# Minibinder substitutions against a bacterial FAS1-like dehydratase domain

A phenylalanine on an accessible β-strand marks this site on the target, a bacterial FAS1-like dehydratase domain-containing protein. The starting design, an 87-residue minibinder, pairs its first strand with that target strand and lays a helix across the neighbouring surface. All structures and binding effects described here are computed, not measured.

Target sequence: MKTPILKDKNGLQIMGVGLHWNDVEVGDRFRTLGKTITEADIAMYVAAVGMVEEMFTNVEYIKEVSVIGSRPVPGSLVFCTAEGLLMQSTMQRTGMAFLEADVKVHKPTTAGDTIHVECEVVEARATSKADRGLLRTSNKVVNQRGEVVLTYNPLRMVKTRPAA

Starting binder: MRVKLTFTDKKGKERSKTYIFSPNASGSDEEYEAWKKYMKEDFGFDDDEEDEKLIKGNPIIFWRLIKAFNEFFYAAEGGNIDELLSR

Modelled complex:
């Protein structure tokens, strides 16, 4: 795995640049930092996307009907949080498109859970365009108890590492 | 974009649905002929126009993916998953 490098016209290194498709090799592994999904995150998300349902907004209803008693995190918010962690860490300036994925939810997530993403590179190859390639990873979204709550295998179009 | 969503029900049965979102912002024309028959049968395309469509479609397609995710897992968790899968 190569360290991503991007410099401005004055030679200053730009920090926070993501991975190019040819910075990695098949079998490389990495993980993101973690994020706690809070009650505030759920409230803002459900309002933004219009999922204003009692299971997400009424704690007394949740107490009555939920075996775990905690406010559930929508599965799409788990996925969006995982993508956010990867976007900020691996795709800044380098990610071009999300092409496909199989997404599987394994376990529920509730408010207060902390997740991170563990990745293994399973495909990294050139396209007919020299400035971009294809990158596929096998992703596990893992909570603070070590449980895999969601898996997906995104295929992405990703920029080529600049020539030296 | 092609996304397959899967959940495993309480009986251990896997249920899934595949969604295709073409680069056209509004979708359709049989979602751009099932996104030009999945990018000429799994990435056989090498046309510049096809590359541009992949890039142009990315931001709006993400919101459509969120909607599909919510629809699928709502149906799986308490709705009628059989009806959703029949569409």

Each step alters the parent, meaning the best design up to that point.

Step 1. M1L changes the binder's first residue, which rests against target F98. The substitution is predicted to be very harmful. No reliable bound arrangement emerges, so contacts cannot explain the loss, though branched leucine may fit poorly where flexible methionine sits.

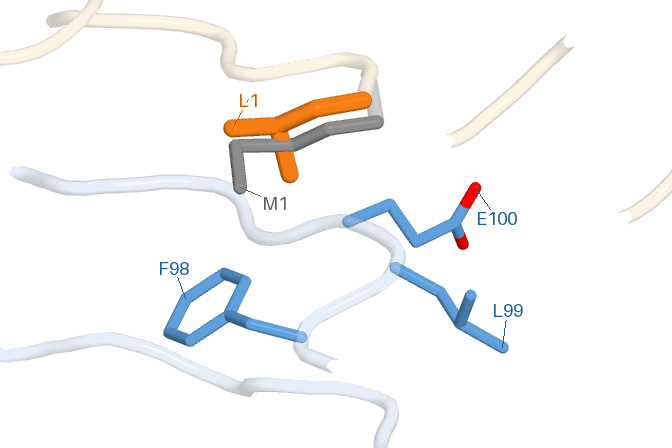
M1L, with the old side chain in gray, the new one in orange and target F98, L99 and E100 in blue. Only one of the repeated predictions is pictured each time, with dashes for its possible hydrogen bonds; the text follows the consensus of the predictions, so the two can differ.

Step 2. R2E reverses the charge of a strand residue that forms a salt bridge with target E100 and backbone hydrogen bonds with target L99 and A101. The modelled interface deteriorates sharply. The binder can no longer be placed with confidence, plausibly because attraction to E100 becomes repulsion.

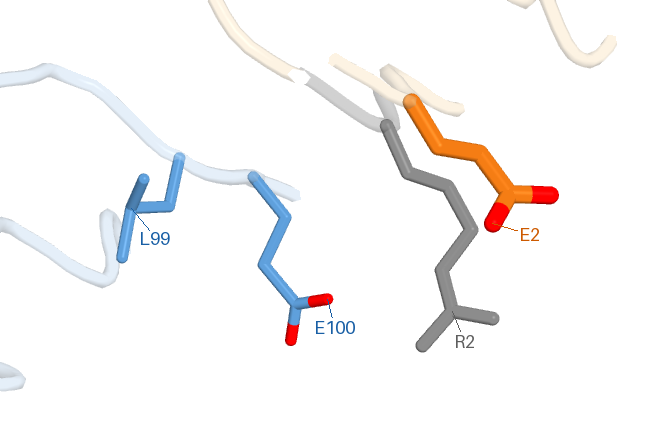
R2E beside target L99 and E100.

Step 3. N70Q lengthens a helix residue that touches target M51 and hydrogen-bonds to target S76. The change is predicted to be harmless but brings no gain, and the parent stays. Glutamine keeps the M51 contact without the hydrogen bond, while binder F69 loses target V105, suggesting that neither lost interaction is decisive.

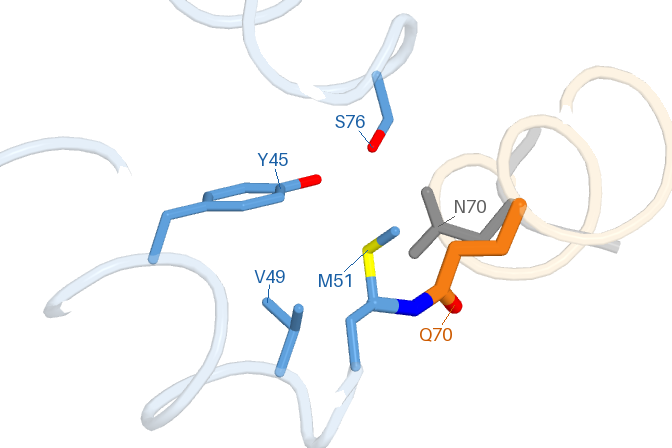
N70Q among target Y45, V49, M51 and S76.

Step 4. L5M replaces a strand leucine lying against target V103. Predicted binding is essentially unchanged, and leucine is retained. Methionine only grazes V103, so close packing here may matter little.

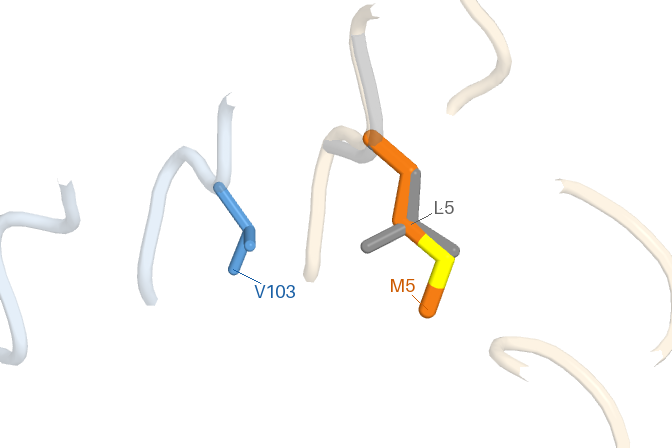
L5M next to target V103.

Step 5. N58Q extends a helix residue that scarcely reaches target M96, A97 and F98. The modelled interface improves, and this variant becomes the parent. Glutamine sits against A97 and hydrogen-bonds to the F98 backbone, probably because the extra methylene brings its amide within range. Nearby, binder M39 and F45 meet target L99, and binder I55 shifts from target M96 to M157.

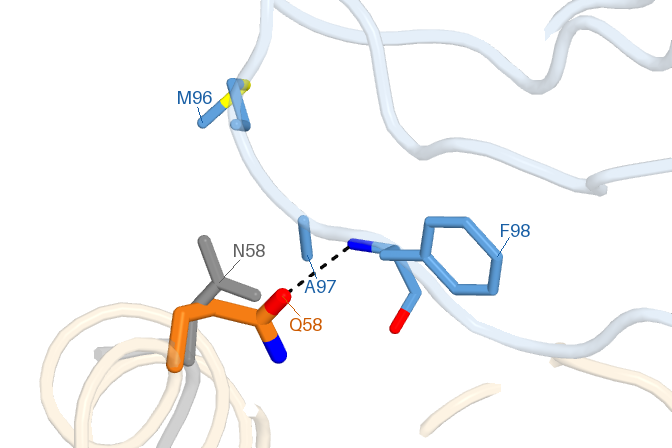
N58Q alongside target M96, A97 and F98.

Step 6. F7A and D51E come together: on the binder's strand, F7 just brushes target V105, while on its helix, D51 forms salt bridges with target K129 and R132. The pair is predicted to strengthen binding, and both are carried forward. E51 keeps the bridges and adds packing against target K129 and M157; A7 remains marginal, and binder F45 loses target L99. Glutamate's reach is a plausible cause, but neither substitution is tested alone.

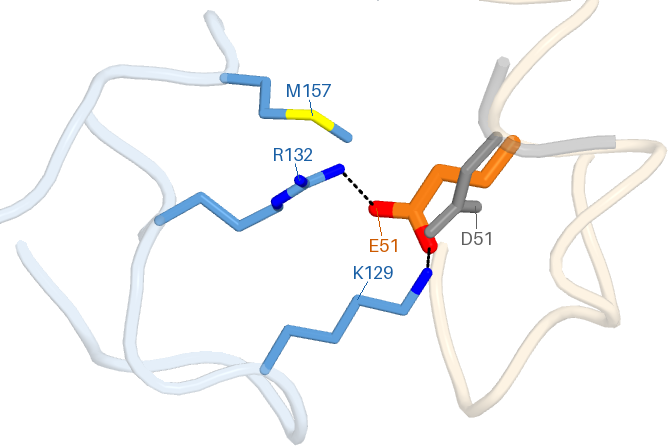
D51E with target K129, R132 and M157.

Step 7. M1F puts an aromatic ring in place of the methionine touching target F98. This is predicted to weaken binding. Phenylalanine still meets F98, so the contacts offer no clear explanation, although a rigid ring may adapt less well than a slender chain.

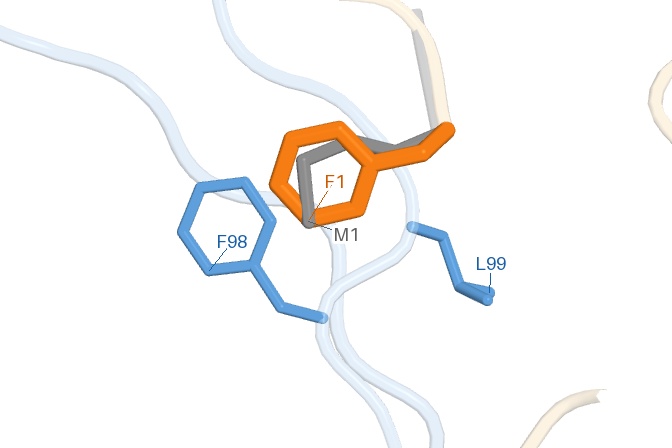
M1F near target F98 and L99.

Step 8. F69Y adds a hydroxyl to a helix residue nestled among target G75, S76, F79, V103 and V105. The modelled interface holds steady, and the parent is kept. Tyrosine preserves all those contacts except V105, so the hydroxyl seems tolerated without being useful.

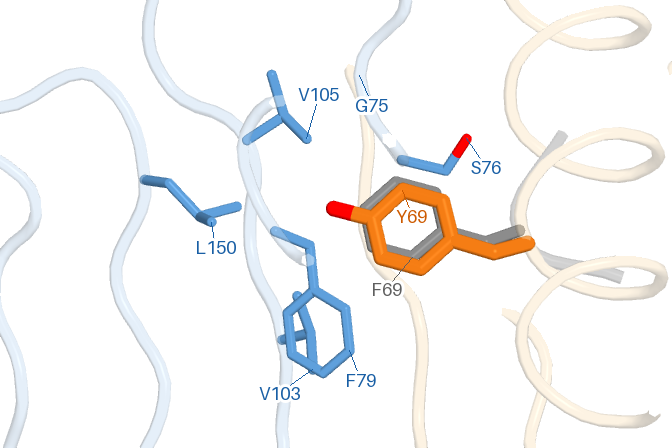
F69Y among target G75, S76, F79, V103 and V105.

Step 9. F62W enlarges a helix side chain that contacts target F79 and F98 in the parent. The substitution is predicted to be neutral and is not adopted. Tryptophan keeps both partners and also reaches target E83, suggesting spare room but little reward for filling it.

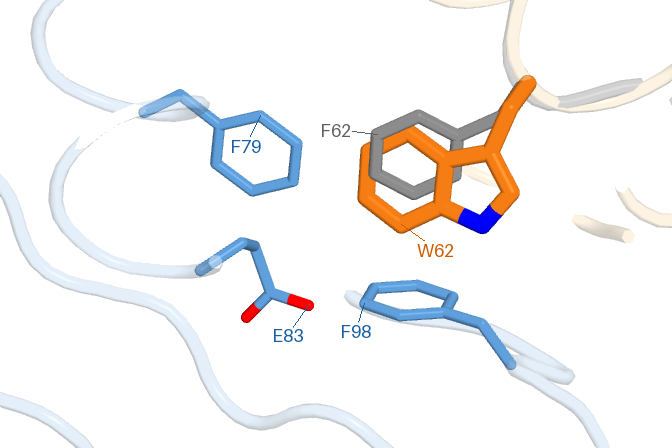
F62W beside target F79, E83 and F98.

Step 10. E50A removes a helix charge that has no consistent partner on the target. Predicted binding stays about level, and E50 remains. Alanine makes no lasting contact either, which probably explains the indifference.

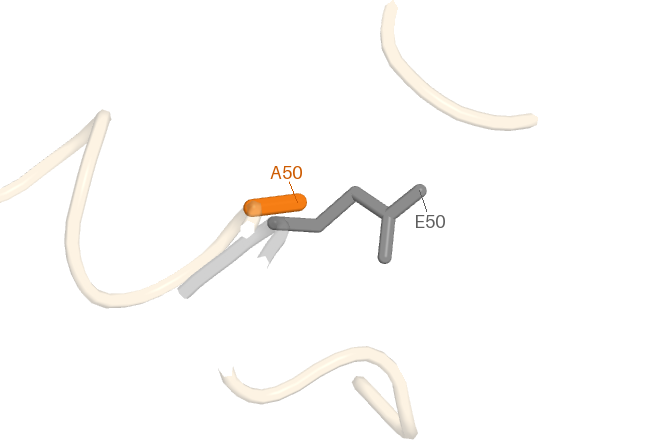
E50A, with no target residue close enough to be drawn.

Step 11. F69M exchanges the ring lying against target G75, S76, F79, V103 and V105 for a flexible chain. It is predicted to be helpful and enters the parent. Methionine retains S76, F79 and V103, while binder Y74 gains target F56. A pliable nonpolar side chain may let the helix settle better even though it touches less of the target itself.

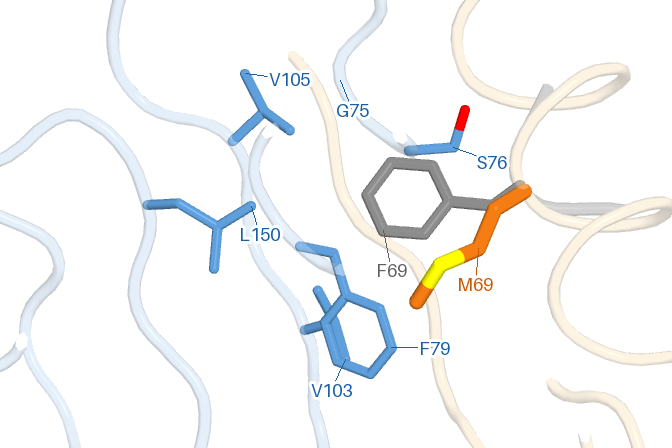
F69M with target G75, S76, F79, V103 and V105.

Step 12. V3W adds bulk at a strand position that only skims target F98, A101 and V103. The modelled interface deteriorates. Tryptophan nevertheless packs against those residues and target F79, binder R2 gains a salt bridge to target D102, and binder Q58 leans on target F98. These added contacts do not explain the loss; perhaps the large ring strains the fit between the paired strands.

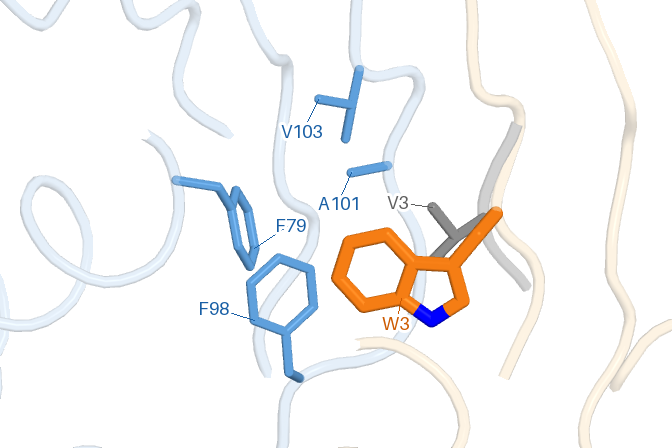
V3W among target F79, F98, A101 and V103.

Step 13. E77D shortens an acidic helix residue with no persistent target contact. It is predicted to make little difference, so the parent stands. Aspartate likewise finds no stable partner, as might be expected of a conservative change outside the main interface.

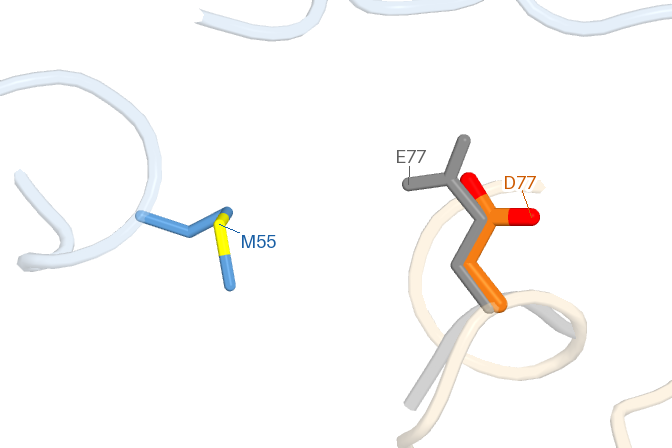
E77D in the vicinity of target M55.

Step 14. Y38N and Q58K alter a loop tyrosine that hydrogen-bonds to the target L99 backbone and a helix glutamine that touches target A97 and bonds to the target F98 backbone. Together they are predicted to be harmful. N38 has no regular partner, K58 merely brushes target G95 and M96, and binder Y74 loses target F56, though binder R2 gains packing against target E100. Losing both hydrogen bonds is the likely cost, but the share of each substitution is unknown.

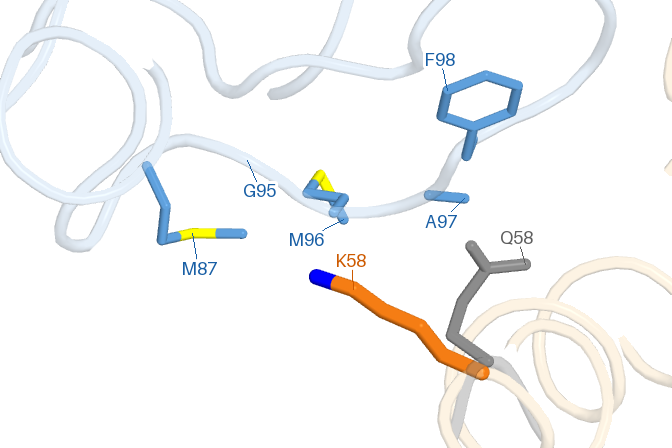
Q58K near target G95, M96, A97 and F98.

Step 15. V3F and M69E change the strand valine lightly touching target F98, A101 and V103, and the helix methionine contacting target S76, F79 and V103. The combination is predicted to weaken binding. F3 packs against target F79, F98, A101 and V103, whereas E69 loses V103. Binder R2 and I66 gain packing with target E100 and F79 respectively, and binder Y74 loses target F56. Crowding at position 3, a charge in largely nonpolar surroundings at position 69, or both could be responsible.

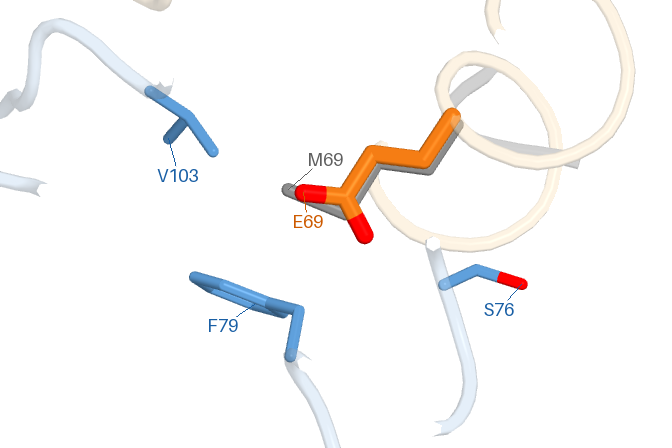
M69E beside target S76, F79 and V103.

Step 16. Y74F takes the hydroxyl off a helix residue resting on target E53 and F56. The substitution is predicted to be harmless, without earning a place in the parent. Both contacts persist, implying that the ring supplies them.

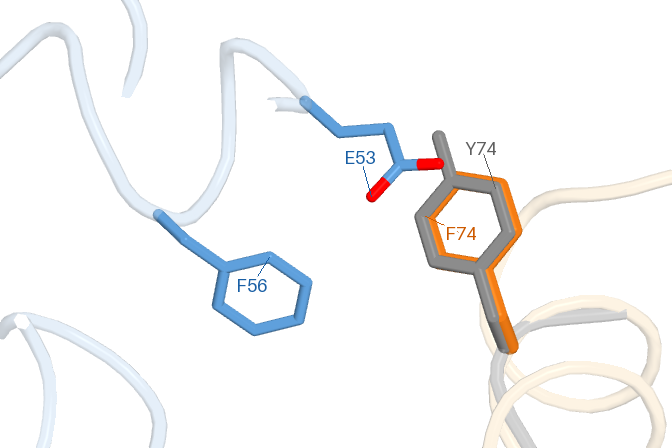
Y74F next to target E53 and F56.

Step 17. M1R and E51Q replace the methionine on target F98 and the helix glutamate that bridges to target K129 and R132 and touches target M157. The modelled interface deteriorates severely. R1 contacts target F98 and L99 and hydrogen-bonds to the F98 backbone. Q51 still touches K129 and hydrogen-bonds to R132, but loses M157 and both salt bridges. Binder R2 also loses its bridge to target E100, and binder F43 leaves target E100 and L155. Lost charge pairing and disruption around position 1 may both contribute.

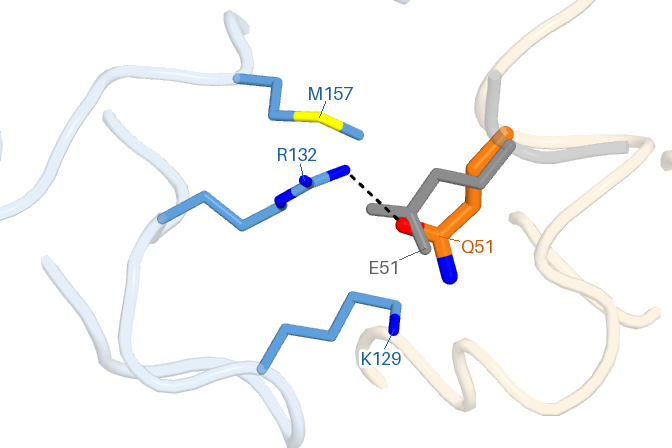
E51Q with target K129, R132 and M157.

The best design overall is the parent from step 11, which carries F7A, D51E, N58Q and F69M. It is predicted to be far better than the start, and its interface is modelled with confidence.

Final binder: MRVKLTATDKKGKERSKTYIFSPNASGSDEEYEAWKKYMKEDFGFDDDEEEEKLIKGQPIIFWRLIKAMNEFFYAAEGGNIDELLSR

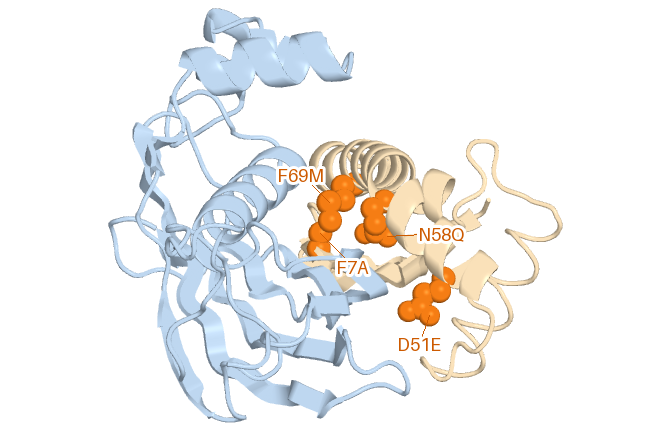
The final complex, with the target in pale blue, the binder in pale orange and side chains that differ from the start as orange spheres.

## What this target wants from a binder

The predictions favor a strand whose positions 2, 4 and 6 pair through their backbone with target L99, A101, V103 and V105. On that strand they prefer methionine at position 1 against target F98, a positive side chain at 2 facing target E100, and a compact residue such as valine at 3.

Along the helix, they favor glutamine at 58 to reach the target F98 backbone and flexible, nonpolar methionine at 69 against target F79 and V103. Glutamate at 51 facing target K129 and R132, and loop Y38 bonded to the target L99 backbone, also appear worth keeping, although that evidence comes from paired substitutions. Binder positions 62 and 74 accept either aromatic residue tried, and 5, 50, 70 and 77 tolerate the changes made.

The predictions argue against branched or aromatic replacements at binder position 1, an acid at 2 and large rings at 3. Less certainly, they disfavor charge at 1, 58 or 69 and its removal at 51. Extra contacts alone do not ensure stronger predicted binding.